# Binding a Hydrogenase Expression/Formation Protein

How does a small helical protein grip a surface that mixes oily side chains with charged ones? Covering nonpolar groups is favorable, but a charged group that loses its surrounding water needs a partner in return. That is the problem posed by this site on a hydrogenase expression/formation protein from Alphaproteobacteria.

Target sequence: MTHPLVTRLTEEFGYPALTTEAEIAAFTEAPGTHVIFVPGDARRNLETPDVAVVLPELRQAFQGRFDCAVAADSIETGLRESTGVLKTPSLIFFRDGQVLGGIPKVRDWSDYVDRITQLLSQPLAAE

Starting minibinder, 63 residues: SDEDLAMDLRILIVRLEYAPPDRRERLIRWARAVLREAALSKDPRVRRLVRFLEEKVREAEAQ

Folding the sequences together gives this model.
Amino acid sequence: MTHPLVTRLTEEFGYPALTTEAEIAAFTEAPGTHVIFVPGDARRNLETPDVAVVLPELRQAFQGRFDCAVAADSIETGLRESTGVLKTPSLIFFRDGQVLGGIPKVRDWSDYVDRITQLLSQPLAAE
Amino acid sequence: SDEDLAMDLRILIVRLEYAPPDRRERLIRWARAVLREAALSKDPRVRRLVRFLEEKVREAEAQ
């Protein structure tokens, strides 16, 4: 069952819930930088609600330089395998359909800011 | 840091608002630990969040 704070992301903040590989492709291949929140099992991952609270604050702090979606259970295994971001909860950053990197587990605010700043500054040359 | 404390305070304010009865006591204990850590901060943003969290803790204890 989905934790209420994860549901808050889709219902209050309007983040799409991604349920298929086609939806992942459509979301990540659009122009710009995209973040997929991978909640894992919120009943077993005590940190999932914390990341769910932090994510909108991060989007606001970065002035909307990325949009956000939430991974449904059906696609989490595929995302872990294709991206190499194995721990949940996690934030996985994409640009032009390609993985920029991931931030596994909950982090201190300053750690998130440093990591996201670094990810957003990456050139696309590696693709 | 003051930014890390501010975010911890914000997390707890939201978590207590959404807390089911079986999680409420644990969240209150965590909130009190963060409030103790934040007591030394002079940052106006942290002080404001401390007041909000204290109010949420009082509300949660009344339930």

All structures and binding effects described here are computed rather than measured. Each step compares a variant with the parent sequence, meaning the best design up to that point, and every replacement is in the binder.

## Step 1: D4I

True or false: compared with the parent sequence, D4I changes binding very little.

Prediction: False; binding deteriorates sharply. Asp4, in the binder's first helix, rests against target Asp108 and hydrogen-bonds to target Ser110 and the backbone of Trp109 and Ser110. The variant has no reliable modelled placement. Isoleucine removes a clash of negative charges, but its side chain cannot form hydrogen bonds, which probably matters more.

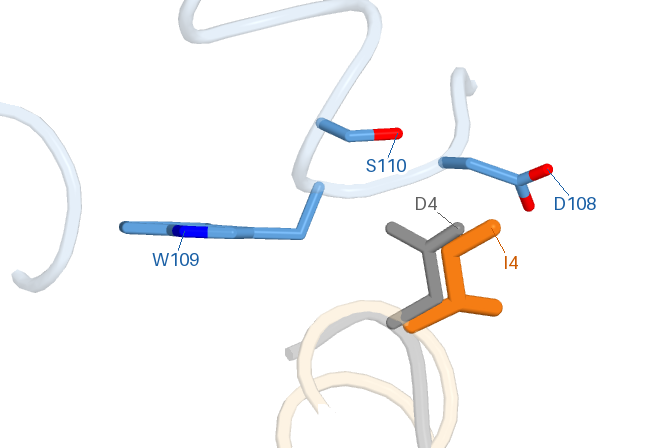
D4I is overlaid on the parent's pose, with the old side chain gray, the new one orange, and target Asp108, Trp109 and Ser110 blue. In every panel, a dashed line is a polar contact in that particular model; some don't hold up in repeat predictions, and the text doesn't count them.

## Step 2: R15P

Would you expect R15P to loosen this binder's hold on the target?

Prediction: Yes, it loosens greatly. Arg15 in the first helix lies against target Pro49 and forms a salt bridge with target Asp50. With proline, no convincing complex emerges. Losing the charge is a likely cause, and proline may also distort the helix.

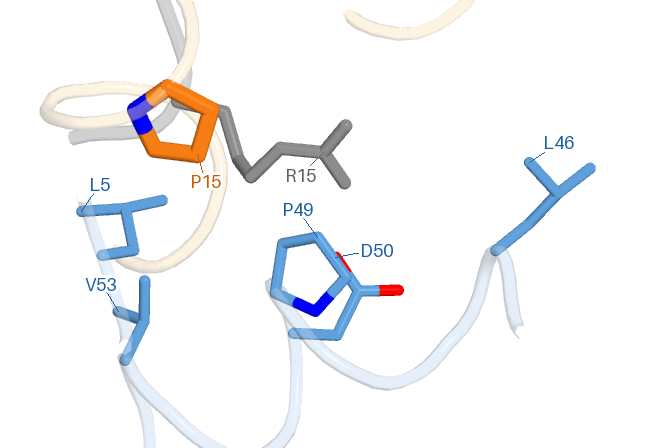
R15P is overlaid on the parent's pose beside target Leu5, Leu46, Pro49, Asp50 and Val53.

## Step 3: E3Y

Is the E3Y variant predicted to bind the target more strongly?

Prediction: No, it appears to bind far more weakly. Glu3, near the start of the first helix, touches target Trp109. Tyrosine might seem a natural partner for that ring, yet the variant's position on the target becomes uncertain. Its bulk may fit poorly, though the contacts do not settle the cause.

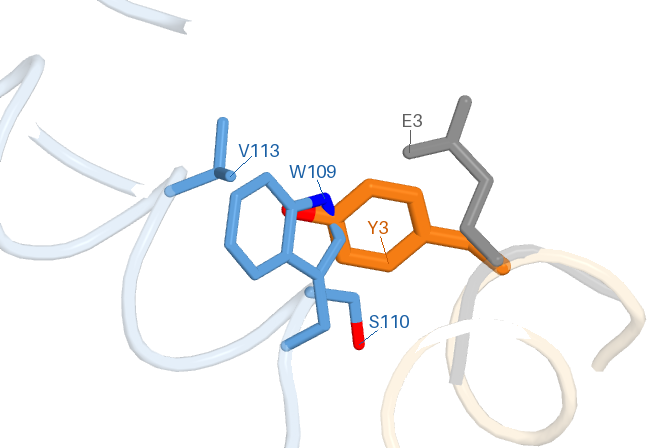
E3Y is superimposed on the parent's pose near target Trp109, Ser110 and Val113.

## Step 4: M7I

Is M7I a gain, a loss, or neutral with respect to binding?

Prediction: A large loss. Met7 in the first helix nestles among target Val54, Glu57 and Trp109, whereas the variant finds no dependable docking position. Both side chains are hydrophobic, so shape is a plausible explanation: methionine is long and flexible, while isoleucine branches next to the backbone.

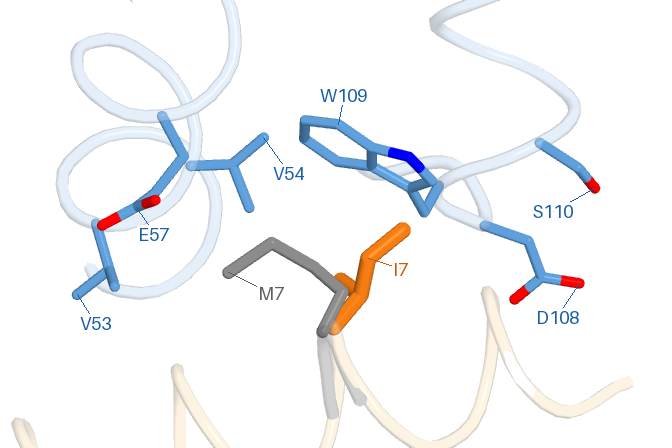
M7I is overlaid on the parent's pose among target Val53, Val54, Glu57, Asp108, Trp109 and Ser110.

## Step 5: V14W+W30E

Is V14W+W30E predicted to be an improvement on the parent sequence?

Prediction: No, a major setback. Val14 in the first helix contacts target Val53, while Trp30 in the second only grazes target Asp50. The variant has no well-defined bound arrangement. Tryptophan may crowd position 14, and glutamate may repel Asp50, but their effects cannot be separated here.

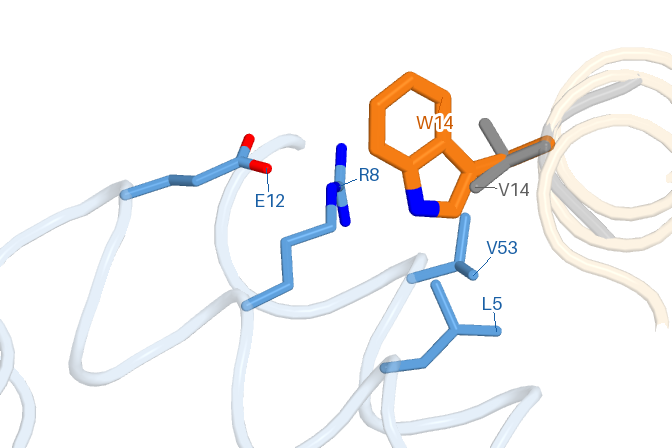
V14W is superimposed on the parent's pose with target Leu5, Arg8, Glu12 and Val53.

## Step 6: R15N

True or false: R15N makes little difference to binding relative to the parent sequence.

Prediction: False; binding deteriorates severely. Asparagine is short and neutral, so it cannot reproduce the salt bridge from binder Arg15 to target Asp50, and the complex is again uncertain. Since it lacks proline's backbone constraint, the two results at this position suggest that arginine's charge and reach matter in themselves.

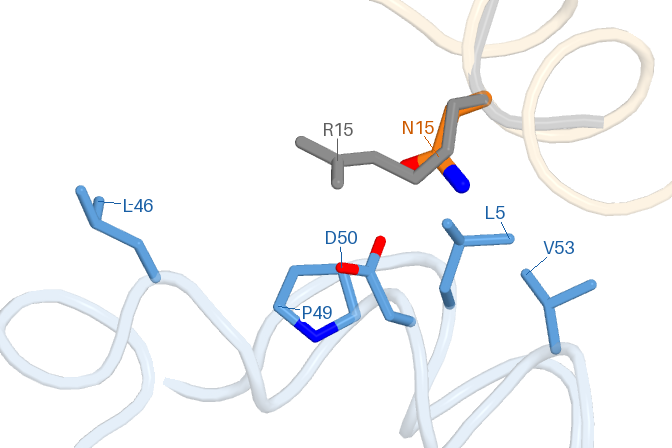
R15N is overlaid on the parent's pose beside target Leu5, Leu46, Pro49, Asp50 and Val53.

## Step 7: P20L

Would you expect P20L to loosen the binder's hold?

Prediction: No, it tightens it. Neither proline nor leucine at this loop position touches the target consistently in this comparison. Elsewhere, binder Trp30 settles against target Asp50, and binder Asp4 loses its packing against target Asp108. A more flexible loop might let the helices adjust, but the contacts offer no direct explanation. P20L is carried forward.

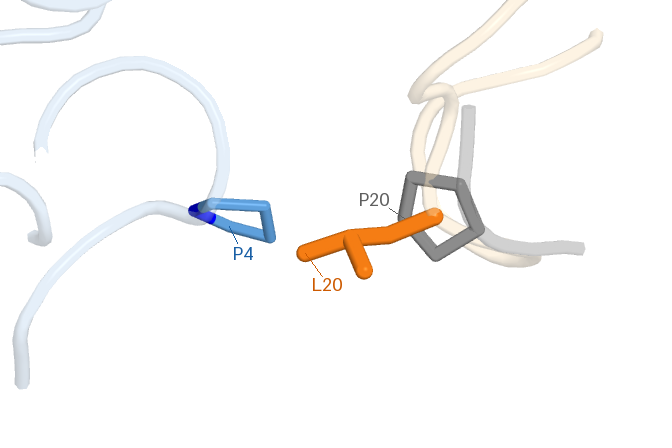
P20L is shown with target Pro4.

## Step 8: R10G

Is the R10G variant predicted to bind more strongly?

Prediction: No, it appears to bind much more weakly. Arg10 in the first helix forms a salt bridge with target Glu57, and the glycine variant cannot be placed with confidence. Glycine removes the charged side chain and tends to destabilize helices, so either effect could contribute.

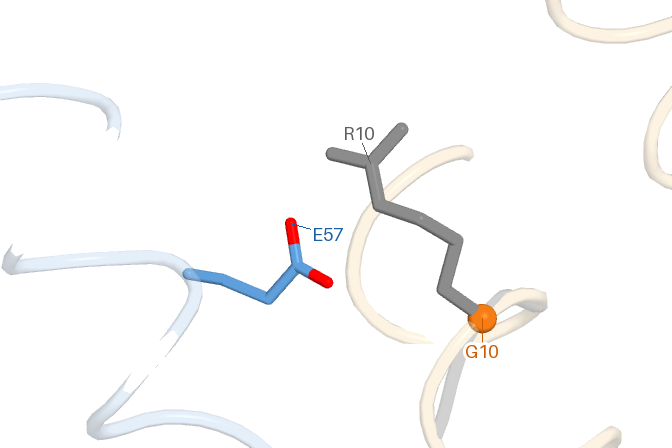
R10G is superimposed on the parent's pose next to target Glu57.

## Step 9: W30R

How would you label W30R for binding: gain, loss, or neutral?

Prediction: A large gain. Binder Trp30 merely leans on target Asp50, whereas arginine forms a salt bridge with it. Binder Asp4 also regains its packing against target Asp108. A positive side chain probably suits the carboxylate of Asp50 better than an aromatic ring does. W30R joins P20L in the parent sequence.

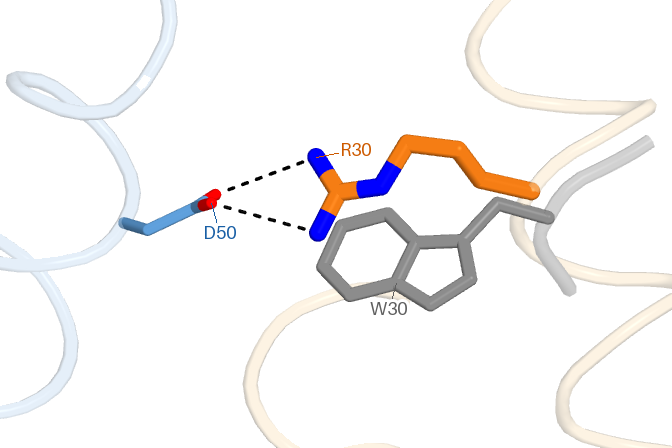
W30R is shown with target Asp50.

## Step 10: M7Q+V14A

Would you say M7Q+V14A improves on the parent sequence?

Prediction: No, it falls far behind. Binder Gln7 keeps methionine's contacts with target Val54 and Trp109 and adds a hydrogen bond to the backbone of target Arg107, but loses touch with Glu57. Binder Ala14 still meets target Val53, with a smaller side chain. Reduced hydrophobic burial at either position could be responsible.

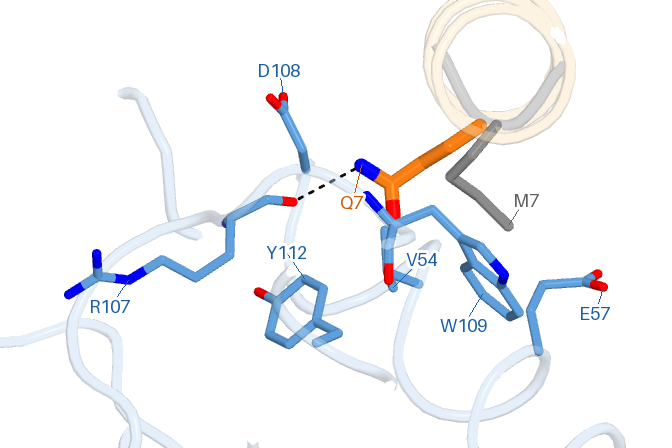
M7Q is shown among target Val54, Glu57, Arg107, Asp108, Trp109 and Tyr112.

## Step 11: M7Q

True or false: compared with the parent sequence, M7Q alone changes binding very little.

Prediction: False; binding deteriorates. Binder Gln7 again contacts target Val54 and Trp109 but not Glu57. Its polar amide may suit these nonpolar neighbors less well than methionine does. The loss is smaller than in step 10, which suggests that V14A adds a cost of its own in this parent.

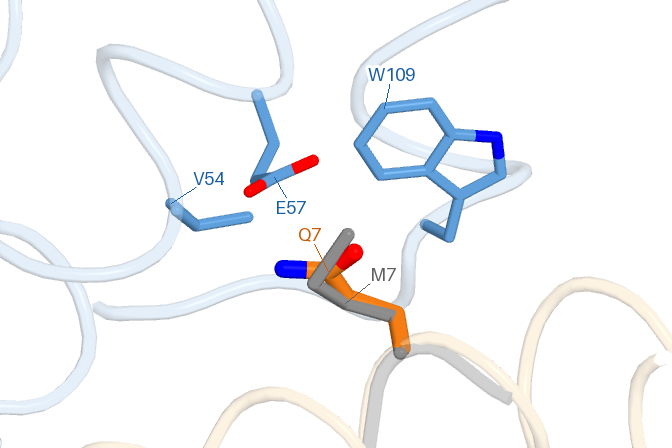
M7Q is shown with target Val54, Glu57 and Trp109.

## Step 12: E3A+R23E

Would you expect E3A+R23E to loosen the hold on the target?

Prediction: No, it tightens it. Binder position 3 only brushes target Trp109, before and after. In the second helix, Arg23 has marginal contact with target Arg43 and Leu46, while Glu23 hydrogen-bonds to target His3. Binder Arg15 also gains contact with target Leu5.

The new hydrogen bond and the removal of a positive charge near Arg43 may both help, although neither replacement is tested alone. Both enter the parent sequence.

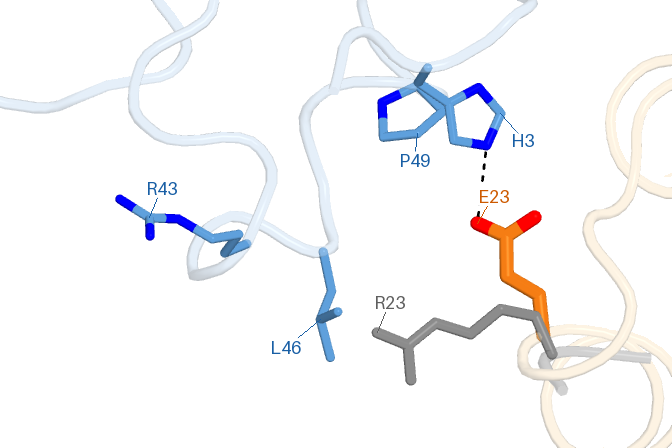
R23E is shown with target His3, Arg43, Leu46 and Pro49.

## Step 13: M7Q+V14A

Is M7Q+V14A predicted to bind more strongly than the present parent sequence?

Prediction: No, it appears comparable. Binder Gln7 retains target Val54 and Trp109 and loses Glu57, while binder Ala14 retains target Val53. The packing resembles that in step 10, so it does not explain why the large penalty disappears. The cost of these replacements seems to depend on the rest of the binder. They are not kept.

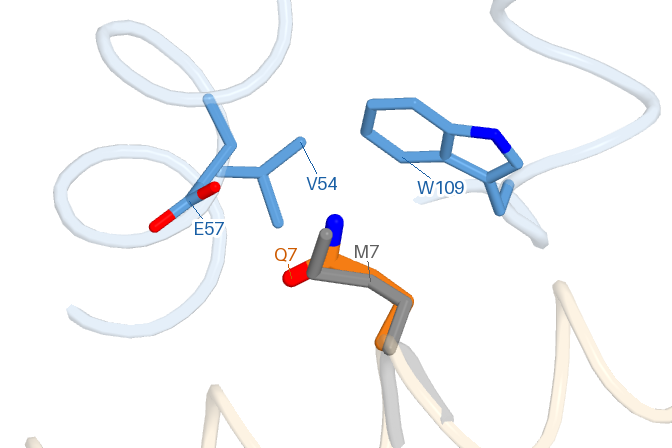
M7Q is shown beside target Val54, Glu57 and Trp109.

## Step 14: R26Y

Does R26Y count as a gain, a loss, or neutral for binding?

Prediction: Neutral. Arg26 in the second helix lies against target Leu46, and tyrosine does the same. Binder Arg15 adds a hydrogen bond to the backbone of that leucine, with no evident benefit. An aromatic ring and arginine's hydrocarbon stem seem to serve equally here, and the parent sequence stands.

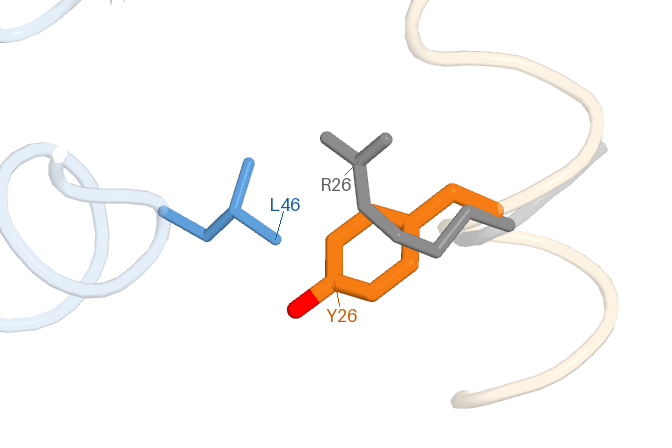
R26Y is shown with target Leu46.

## Step 15: R26M

Is R26M expected to be an improvement on the parent sequence?

Prediction: No, roughly equal. Unlike arginine, binder Met26 makes no lasting contact with target Leu46 or any other target residue. Together with the tyrosine result, this suggests that position 26 contributes little to the interface. Arg26 stays.

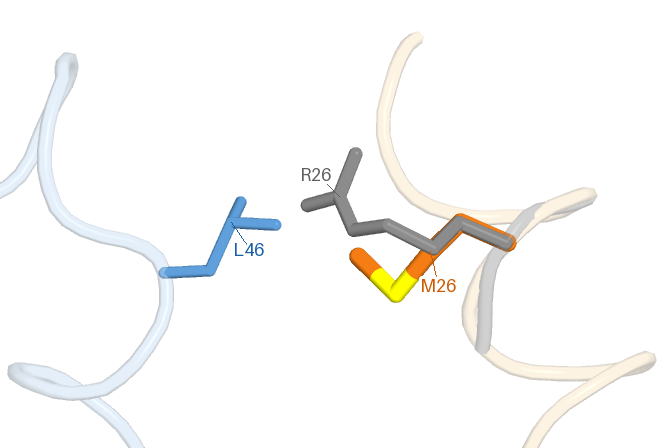
R26M is shown with target Leu46.

## Step 16: D4N

True or false: compared with the parent sequence, D4N changes binding very little.

Prediction: True. Binder Asn4 preserves the packing against target Asp108 and the hydrogen bonds to target Ser110 and the backbone of Trp109 and Ser110. Removing the negative charge beside Asp108 brings no clear advantage, so hydrogen-bond geometry probably matters more than charge here. The parent sequence keeps Asp4.

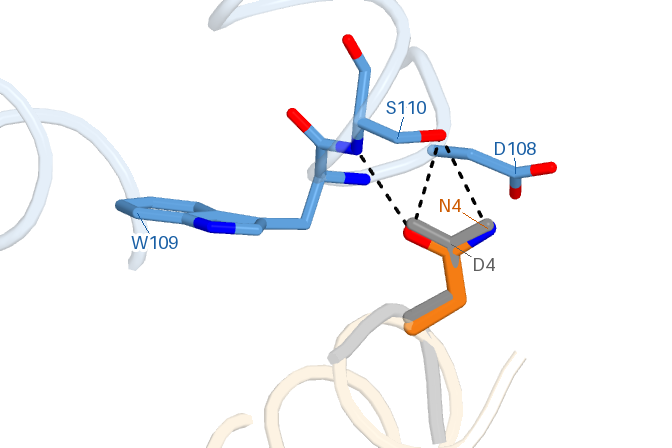
D4N is shown with target Asp108, Trp109 and Ser110.

## Step 17: D4N+Y18F

Would you expect D4N+Y18F to loosen the binder's hold?

Prediction: No, the hold is essentially unchanged. Binder Asn4 behaves as before. Tyr18, in the first helix, lies against target Pro4, Leu5 and Arg8 and hydrogen-bonds to target Glu12. Phenylalanine gives up that bond and the Pro4 contact but stays against Leu5 and Arg8, so the hydroxyl seems dispensable. Neither replacement is adopted.

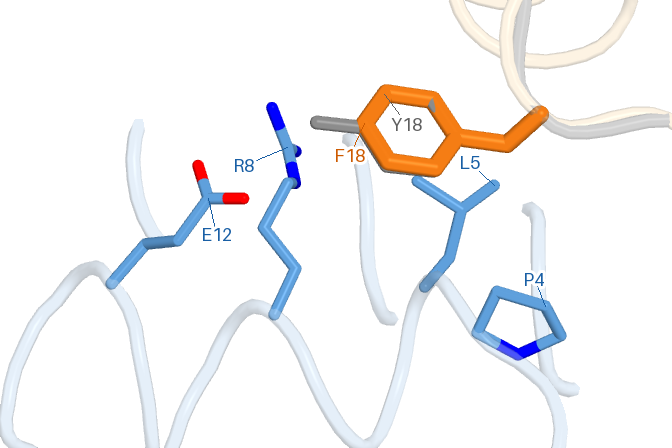
Y18F is shown with target Pro4, Leu5, Arg8 and Glu12.

## Step 18: Y18I+R30Y

Is the Y18I+R30Y variant predicted to bind the target more strongly?

Prediction: No, it appears to bind more weakly. Binder Ile18 touches target Pro4 and Leu5 but loses tyrosine's contacts with Arg8 and Glu12. Binder Tyr30 gives up the salt bridge to target Asp50 and finds no steady partner. The missing ring at position 18, the missing charge at position 30, or both could account for the decline.

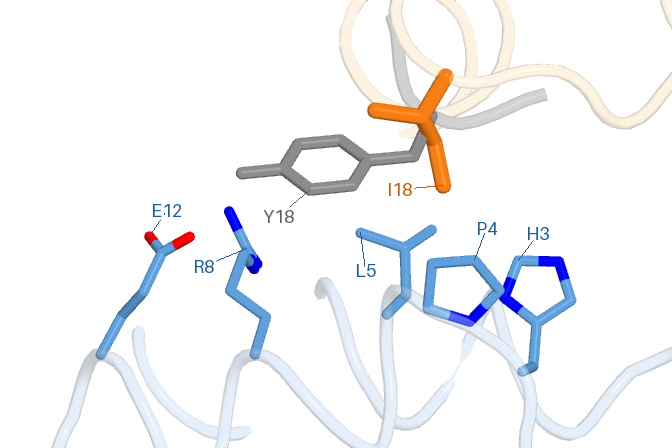
Y18I is shown with target His3, Pro4, Leu5, Arg8 and Glu12.

## Step 19: D4H

Which label fits the effect of D4H on binding: gain, loss, or neutral?

Prediction: A large loss. Binder His4 still touches target Asp108, but the hydrogen bonds to target Trp109 and Ser110 vanish. Binder Met7 also loses contact with target Val54, and binder Asp8 no longer sits near Asp108. Although histidine is polar, its ring probably cannot match the geometry that aspartate and asparagine share.

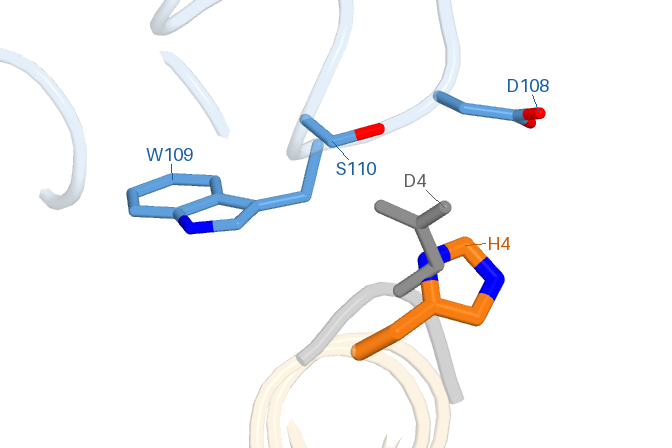
D4H is shown with target Asp108, Trp109 and Ser110.

## What this target wants from a binder

The best design overall carries E3A+P20L+R23E+W30R. Its interface is modelled with confidence, and its predicted binding is far better than that of the start.

Final sequence: SDADLAMDLRILIVRLEYALPDERERLIRRARAVLREAALSKDPRVRRLVRFLEEKVREAEAQ

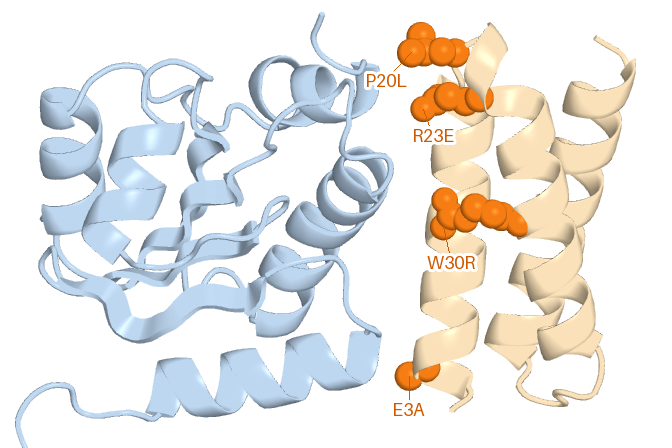
The whole final complex shows the target in pale blue and the binder in pale orange, with side chains that differ from the start as orange spheres.

The predictions favor arginines facing the target's acidic helix residues: binder Arg15 and Arg30 at Asp50, and binder Arg10 at Glu57. At binder position 4 they favor a compact hydrogen-bond acceptor, aspartate or asparagine, directed at target Trp109 and Ser110.

The modelled hydrophobic center places binder Met7, Ile11 and Val14 over target Val53, Val54 and Trp109. Ile11 is never varied, and Met7 with Val14 is the safer pairing, since glutamine with alanine is tolerated in only one of two parents. An aromatic ring at binder position 18 appears to suit target Leu5 and Arg8.

Toward the edges, the predictions favor binder Leu20, which touches target Pro4 in the final model, and the combination of Ala3 with Glu23. Position 26 accepts varied side chains. The predictions argue against tyrosine at position 3, isoleucine or histidine at 4, isoleucine at 7, and replacements that give up the arginine salt bridges, including glycine or proline within the first helix.